A minibinder against a Tox-SHH domain-containing protein

The target, a Tox-SHH domain-containing protein from Candidatus Nucleicultrix amoebiphila: MGEYRHTGGHHVHAKKAFEGHINYDPKKGFSISNEYMKSLGIDHLKVTSTQRRLFGELAKSGKPNTLKEHTRIAVESLVSGGEGKLTYNQARNIVSKSLKSLKAANVKTPTTIPWNS

The starting design, a helical minibinder of 86 residues: QNKILSREELVEKELDVMMMMLDIEESELSKKEKKERIREIFKKLGFDDDKEVKEFLKREYKNKDEEVDSGLDAIKDAYDVYMKLQ

Predicted structure:
């Protein structure tokens, strides 16, 4: 896991959330590889599908579109979309690294809710 | 009675600390109120006060040439933010 340009695969924090953010580069987005997910028996499509559903719920909730909410979605998408193949603590460790990457790049606020046009 | 969480327990709390700090930094609270909220985080981790956090971090980062994945960067960052709110 690391920068997308090296890993490919799945952006832990959805890259669409930061479209247009001056400091965001999706190639540097913290990601988990398809090989990593496959080694655990995780279906990448189920992770992305869960992520999309949770962003739909955020859009309907009336909650502000914050990095905090996106971070919660990232944890839940890995746990639930990964069908328990990652423990809660393992998912939190992955998401912590992703959040550190965004903070280091000075990407502190999402620009949009993904899949909500 | 406050007892500092074990290093393993503190590592498990890192994301929680990071998320609480996002809340604080995104808030419109005064500097005084933000400092108070950060003190509450430290107490939740078992520190008595900011002096105890300082001494703890001093021990964890004693040698700058030691490359340590401490897993405690969020606690360090919270302390740095706390000190800047003077």

The site is largely helical and draws on two stretches of the target, one around L67 to R72 and the other around R92 to K100. It combines the nonpolar side chains of L67 and L99 with lysines and arginines, whose hydrocarbon stems offer packing surface beneath their positive tips.

The starting design meets this surface with its first helix. Binder L15 lies against target R92 and S96, binder M18 against target L99 and K100, binder M19 against target K68, T71 and R72, and binder L22 against target L67 and L99. The binder's D16 and D23 form salt bridges to the target's R92 and K68, respectively. All structures and binding effects described here are computed rather than measured. Each variant is made from, and compared with, the best design so far, called the working design.

1. D16->M leaves the modelled interaction essentially unchanged. The aspartate's salt bridge to target R92 disappears and the methionine finds no lasting partner, while binder E14 comes to rest against target S96. The ion pair appears dispensable, although the new contact may offset its loss. The working design keeps D16.

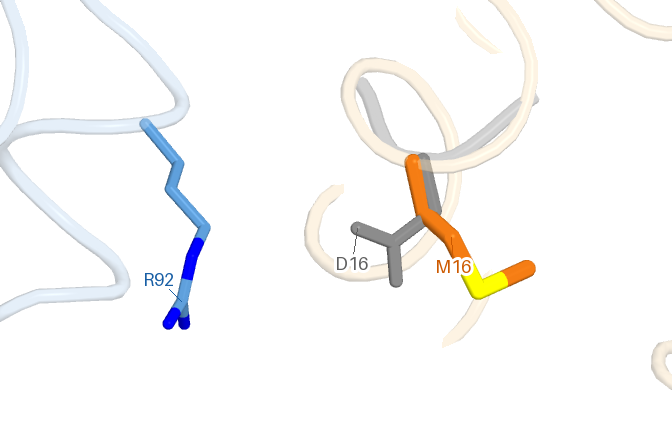
D16->M beside target R92, with the old side chain in gray, the new one in orange and the target residue in blue. The close-ups each come from a single predicted structure, whose polar contacts are dashed; the discussion ignores those that don't recur across predictions.

2. With E14->K, the modelled interaction gets stronger. The glutamate, on the first helix, only grazes target K100, whereas the lysine lies against target S96. Its positive charge is near that of K100, so attraction to that residue cannot be the reason. The long, flexible side chain may fit the surface well enough to outweigh some repulsion. K14 enters the working design.

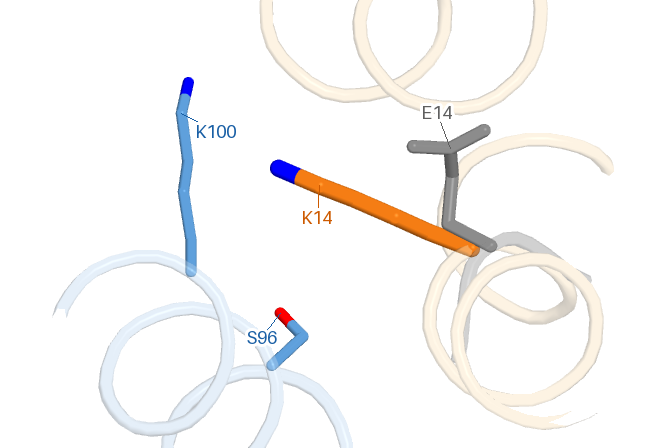
E14->K with target S96 and K100.

3. L15->F strengthens the modelled interaction. Both side chains touch target T71, R92 and V95, but the ring exchanges the leucine's contact with S96 for one with V75. Farther along the helix, binder E25 gains a salt bridge to target K103, and binder E26 settles against target T66 and hydrogen bonds to the backbone of L67. Binder M18 loses touch with target K100. The larger nonpolar group probably suits the space between the two target stretches, and it may also seat the whole helix differently. F15 is carried forward.

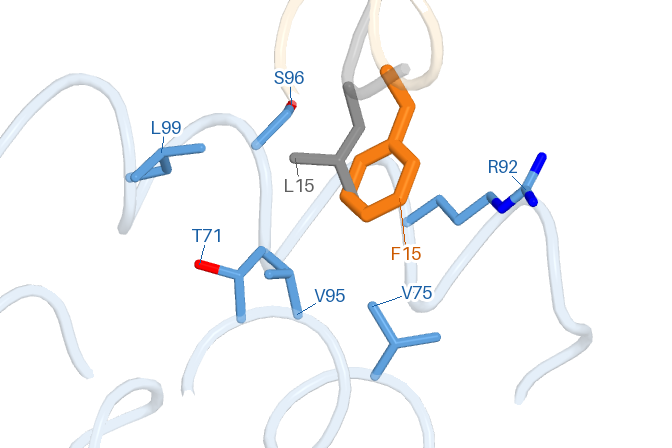
L15->F among target T71, V75, R92, V95, S96 and L99.

4. K44->E makes no appreciable difference to the modelled interaction. The position is on the binder's second helix, where neither residue has a persistent contact with the target. A charge reversal this far from the basic site seems to offer little, and K44 stays.

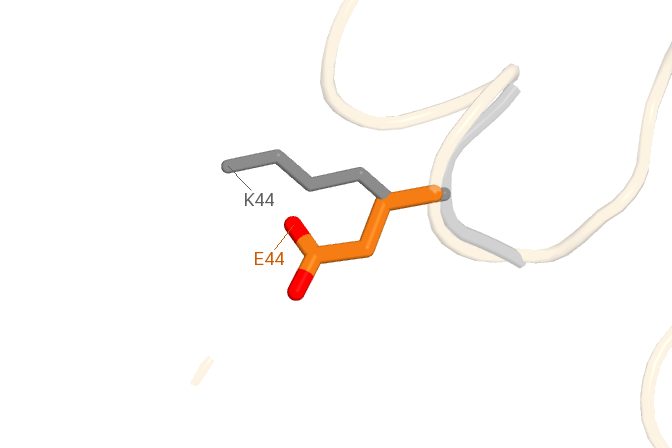
K44->E, with no target residue near enough to be drawn.

5. M18->F/V68->S/K84->A gives a stronger modelled interaction. F18 covers target S96 and L99, as the methionine does, but with a broader and more rigid surface. In a binder loop, V68 brushes target K100 and its serine replacement has no regular partner. Position 84, on the fourth helix, is uninvolved before and after, though D77 on that helix now touches target K103. Better packing by the ring is plausible, but no substitution is tested alone. All three join the working design.

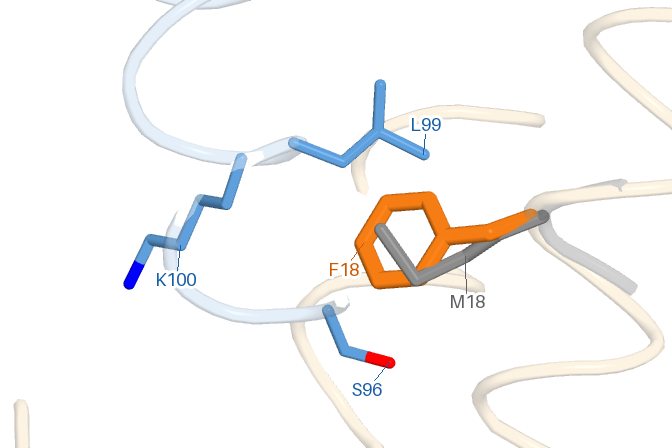
M18->F with target S96, L99 and K100.

6. R7->K/M21->I/M83->Q makes the modelled interaction stronger. Binder positions 7 and 83, on the first and fourth helices, do not engage the target in either form, and I21 only skims target K103, just as M21 does. The contacts do not explain the gain. The three substitutions are retained together.

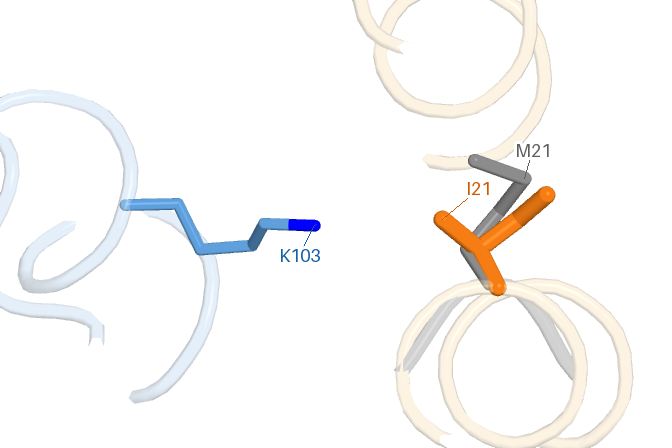
M21->I next to target K103.

7. After M20->E, the modelled interaction is about as strong as before. Although position 20 belongs to the helix that covers the site, neither side chain keeps contact with the target. The added carboxylate apparently has no basic partner within reach. The working design retains M20.

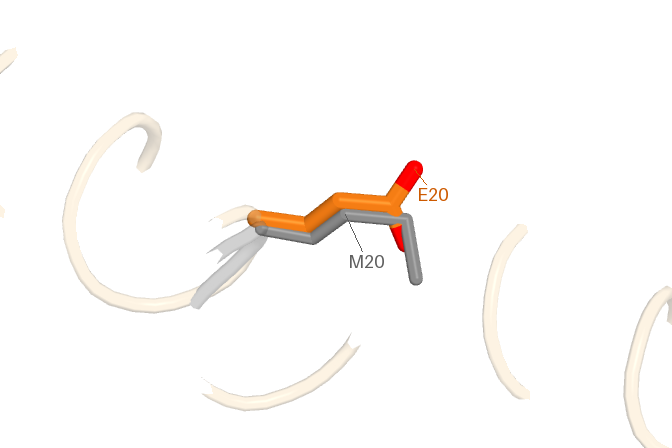
M20->E, with no target residue within drawing distance.

8. L22->Y/D23->S/E26->D weakens the modelled interaction greatly, and the variant cannot be placed reliably on the target. In the working design these residues converge on one region: L22 rests on target L67, K68 and L99, D23 pairs with the charge of K68, and E26 hydrogen bonds to the backbone of L67 and K68. A bulkier ring, a lost charge and a shorter acid could each disturb this arrangement, and their effects cannot be separated. None is kept.

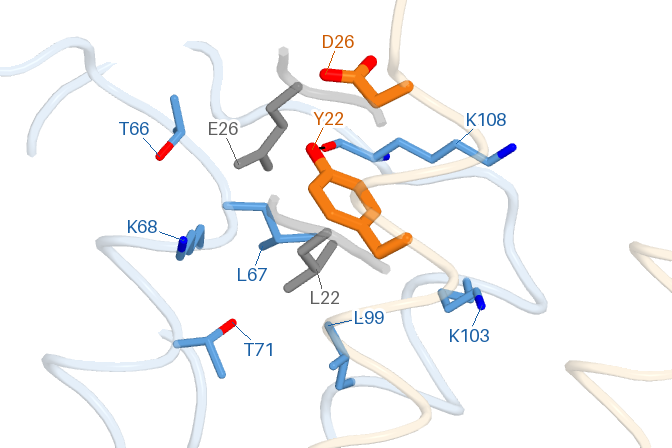
L22->Y/E26->D with target T66, L67, K68, T71, L99, K103 and K108.

9. With F18->N/E25->D/D73->K, the modelled interaction becomes much weaker, and no dependable binding geometry emerges. Asparagine puts a small polar group where F18 covers target S96 and L99. Aspartate shortens the side chain with which E25 reaches target K103 and K108. On the fourth helix, lysine reverses the charge with which D73 pairs to target K100. Any of these could contribute, and the variant is set aside.

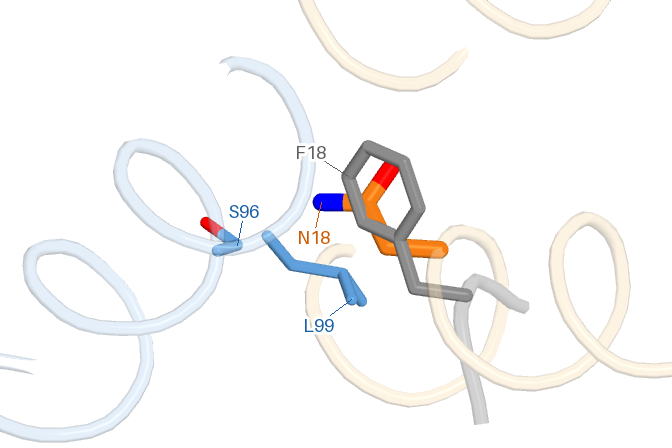
F18->N beside target S96 and L99.

10. E26->Q sharply weakens the modelled interaction. Glutamine still lies against target T66, but the hydrogen bonds to the backbone of L67 and K68 are gone. Here the target passes from a loop into a helix, an arrangement that commonly leaves backbone NH groups free to bind a carboxylate. Since glutamine nearly matches glutamate in size, this single substitution suggests that the charged acceptor matters and that shape alone is insufficient. E26 stays.

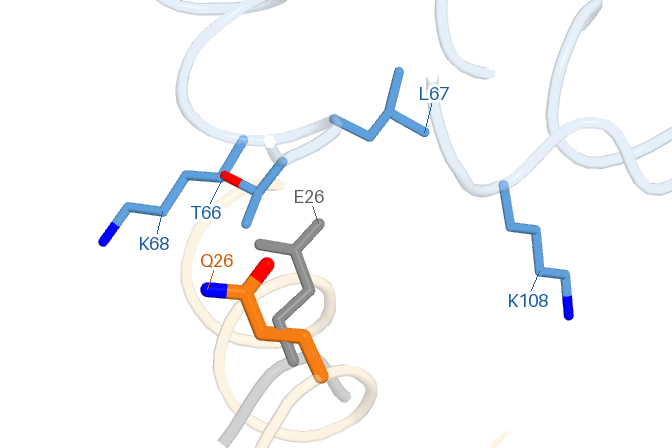
E26->Q with target T66, L67, K68 and K108.

11. E26->D/E60->K/D77->E produces a far weaker modelled interaction. D26 keeps the charge and the contact with target T66 but loses the backbone hydrogen bonds. Binder K14 also loses the hydrogen bond it makes to target N93 in the working design. E77 preserves the salt bridge of D77 to target K103, and position 60, on the third helix, remains outside the interface. The shorter reach at position 26 is the likeliest cause, though it is not isolated. The working design is unchanged.

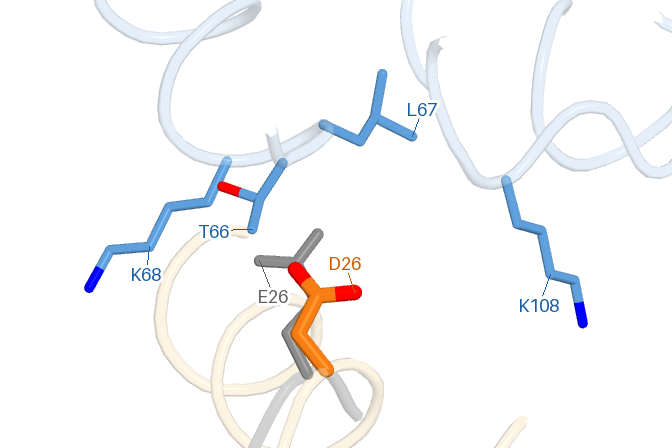
E26->D with target T66, L67, K68 and K108.

12. K14->R/F15->G/E26->D leaves the modelled interaction much weaker, with the binder's placement uncertain. Glycine removes the ring that rests on target T71, V75 and R92, and it also tends to destabilize helices. Aspartate again shortens the acid at position 26, while arginine alters the side chain facing target N93 and S96. The missing ring and shorter acid are reasonable suspects, but no trustworthy new contacts are available to check. The variant is dropped.

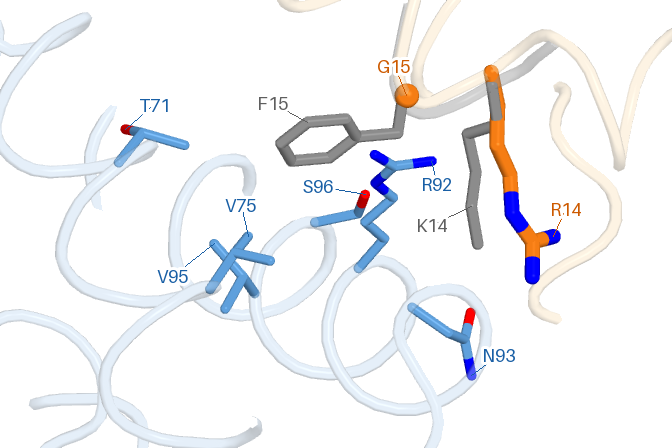
K14->R/F15->G, laid onto the working design's pose, with target T71, V75, R92, N93, V95 and S96.

13. D49->S has little effect on the modelled interaction. This binder loop position makes no sustained contact as either aspartate or serine, so removing its charge presumably takes nothing from the interface. D49 remains.

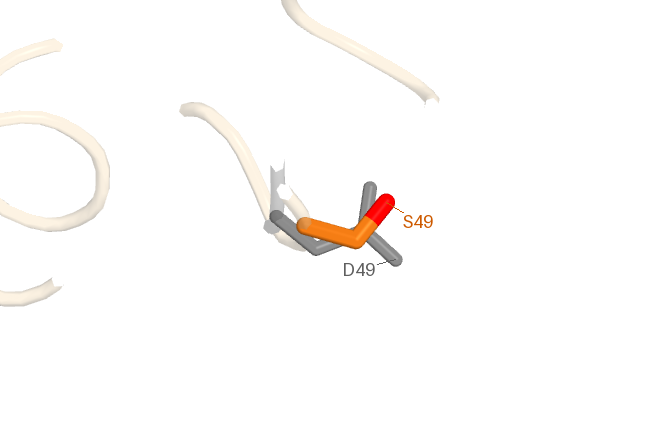
D49->S, with no target residue close enough to show.

14. For F15->I/F18->I/E25->Q, the modelled interaction is far weaker, and the prediction settles on no convincing complex. Isoleucine is hydrophobic, but it is smaller than phenylalanine and branches near the backbone, so it may not reach target V75 from position 15 or cover target L99 from position 18. Glutamine lacks the charge that E25 presents to target K103 and K108. The loss could come from packing, charge or both, and none of the substitutions is adopted.

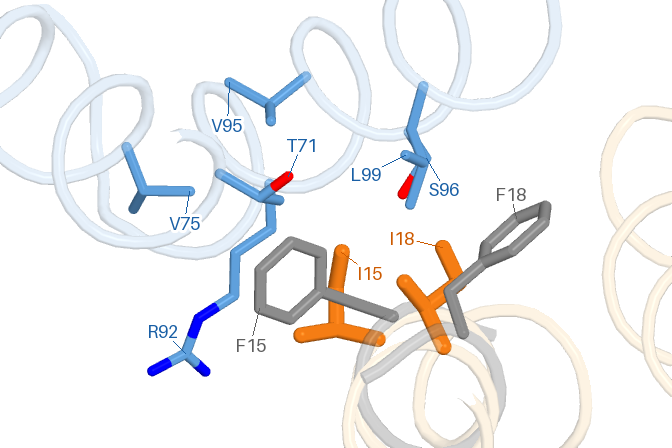
F15->I/F18->I, laid onto the working design's pose, with target T71, V75, R92, V95, S96 and L99.

15. K14->R/E25->D/E26->D causes a large weakening of the modelled interaction. R14 reproduces the lysine's hydrogen bond to target N93 and its packing against S96. In contrast, D25 loses the salt bridges to target K103 and K108 and scarcely reaches the latter, while D26 loses the backbone hydrogen bonds and only brushes target T66. A new contact between binder M19 and target R72 does not compensate. Every charge is conserved, which points to the length of the acidic side chains. The variant is not retained.

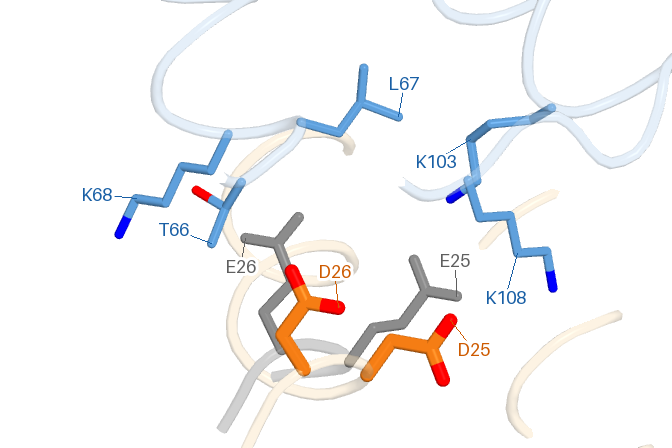
E25->D/E26->D with target T66, L67, K68, K103 and K108.

16. With M19->Y/L22->Q/E26->Q, the modelled interaction gets much weaker, and the binder has no well-defined position. Tyrosine puts a rigid ring where the flexible M19 lies along target K68 and T71, and Q22 brings a polar amide to a position facing target L67 and L99. Because E26->Q alone causes a large loss, the result says little about what positions 19 and 22 tolerate. All three are discarded.

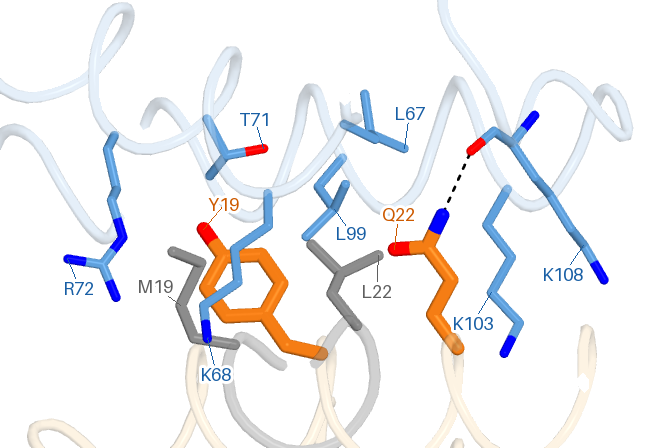
M19->Y/L22->Q with target L67, K68, T71, R72, L99, K103 and K108.

17. S70->D leaves the modelled interaction about level. Neither residue at this binder loop position holds a contact with the target. As at positions 20 and 44, extra negative charge without a partner seems to bring no benefit, and S70 is kept.

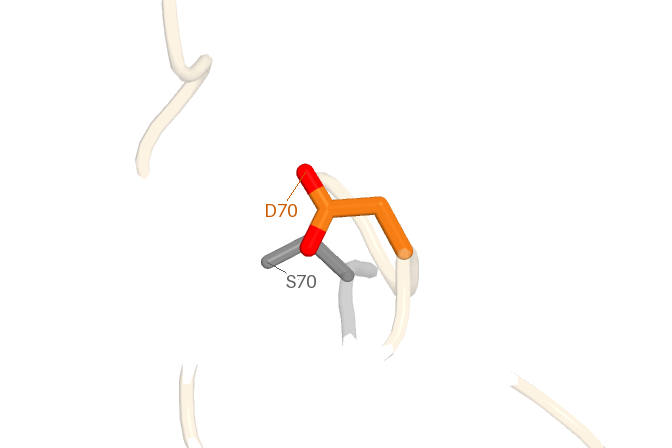
S70->D, with no target residue near enough to appear.

18. E26->H makes the modelled interaction far weaker. The histidine leaves target T66 and the backbone of L67 and K68, instead hydrogen bonding to target S96 and resting on L99 and K100. Partners so different indicate that the binder has shifted on the site. Binder M19 trades target K68 for R72, binder K14 loses its hydrogen bond to target N93, and binder E25 loses its salt bridge to target K108. The glutamate therefore appears to help hold the helix in register, and it stays.

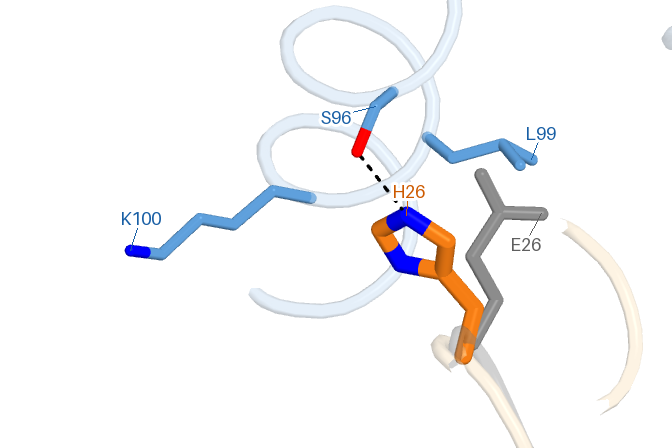
E26->H with target S96, L99 and K100, the earlier binder laid onto the variant's pose.

The best design overall is variant 6, which carries R7->K/E14->K/L15->F/M18->F/M21->I/V68->S/M83->Q/K84->A. Its modelled interaction is much stronger than that of the starting design, and its interface is predicted with confidence.

Its sequence: QNKILSKEELVEKKFDVFMMILDIEESELSKKEKKERIREIFKKLGFDDDKEVKEFLKREYKNKDEESDSGLDAIKDAYDVYQALQ

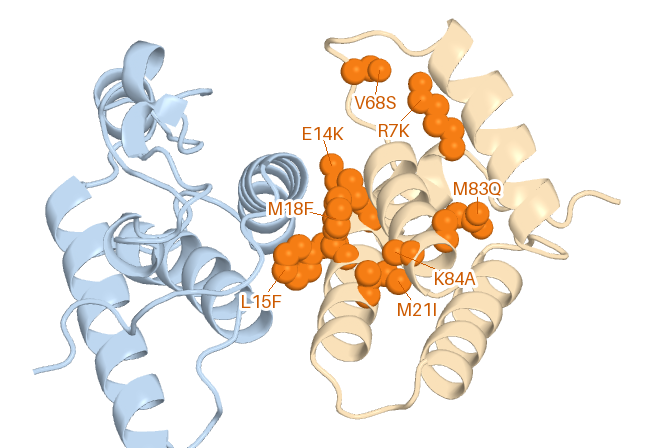
The whole final complex, with the target in pale blue, the binder in pale orange and the side chains that differ from the start as orange spheres.

The predictions favor a binder helix that lays a nonpolar face across both stretches of the site. Phenylalanine is preferred to leucine at position 15, against target T71, V75 and R92, and lysine to glutamate at position 14, beside target N93 and S96. Each preference rests on a single substitution. Binder F18, M19 and L22 extend the nonpolar face over target L67, K68, T71, S96 and L99, although these positions are varied only in combination with others.

Around that face, the predictions favor acids with specific partners and enough length to reach them. The clearest case is binder E26, at the backbone of target L67 and K68. Binder E25 pairs with target K103 and K108, and binder D23 with target K68, while D73 and D77 on the fourth helix pair with target K100 and K103, respectively.

The change most clearly to avoid is replacing E26, since every variant that does so has a much weaker modelled interaction. Shrinking the aromatic residues and shortening or neutralizing E25 also look unfavorable, on the less direct evidence of combined substitutions. Acids added where they meet no target residue bring no predicted gain.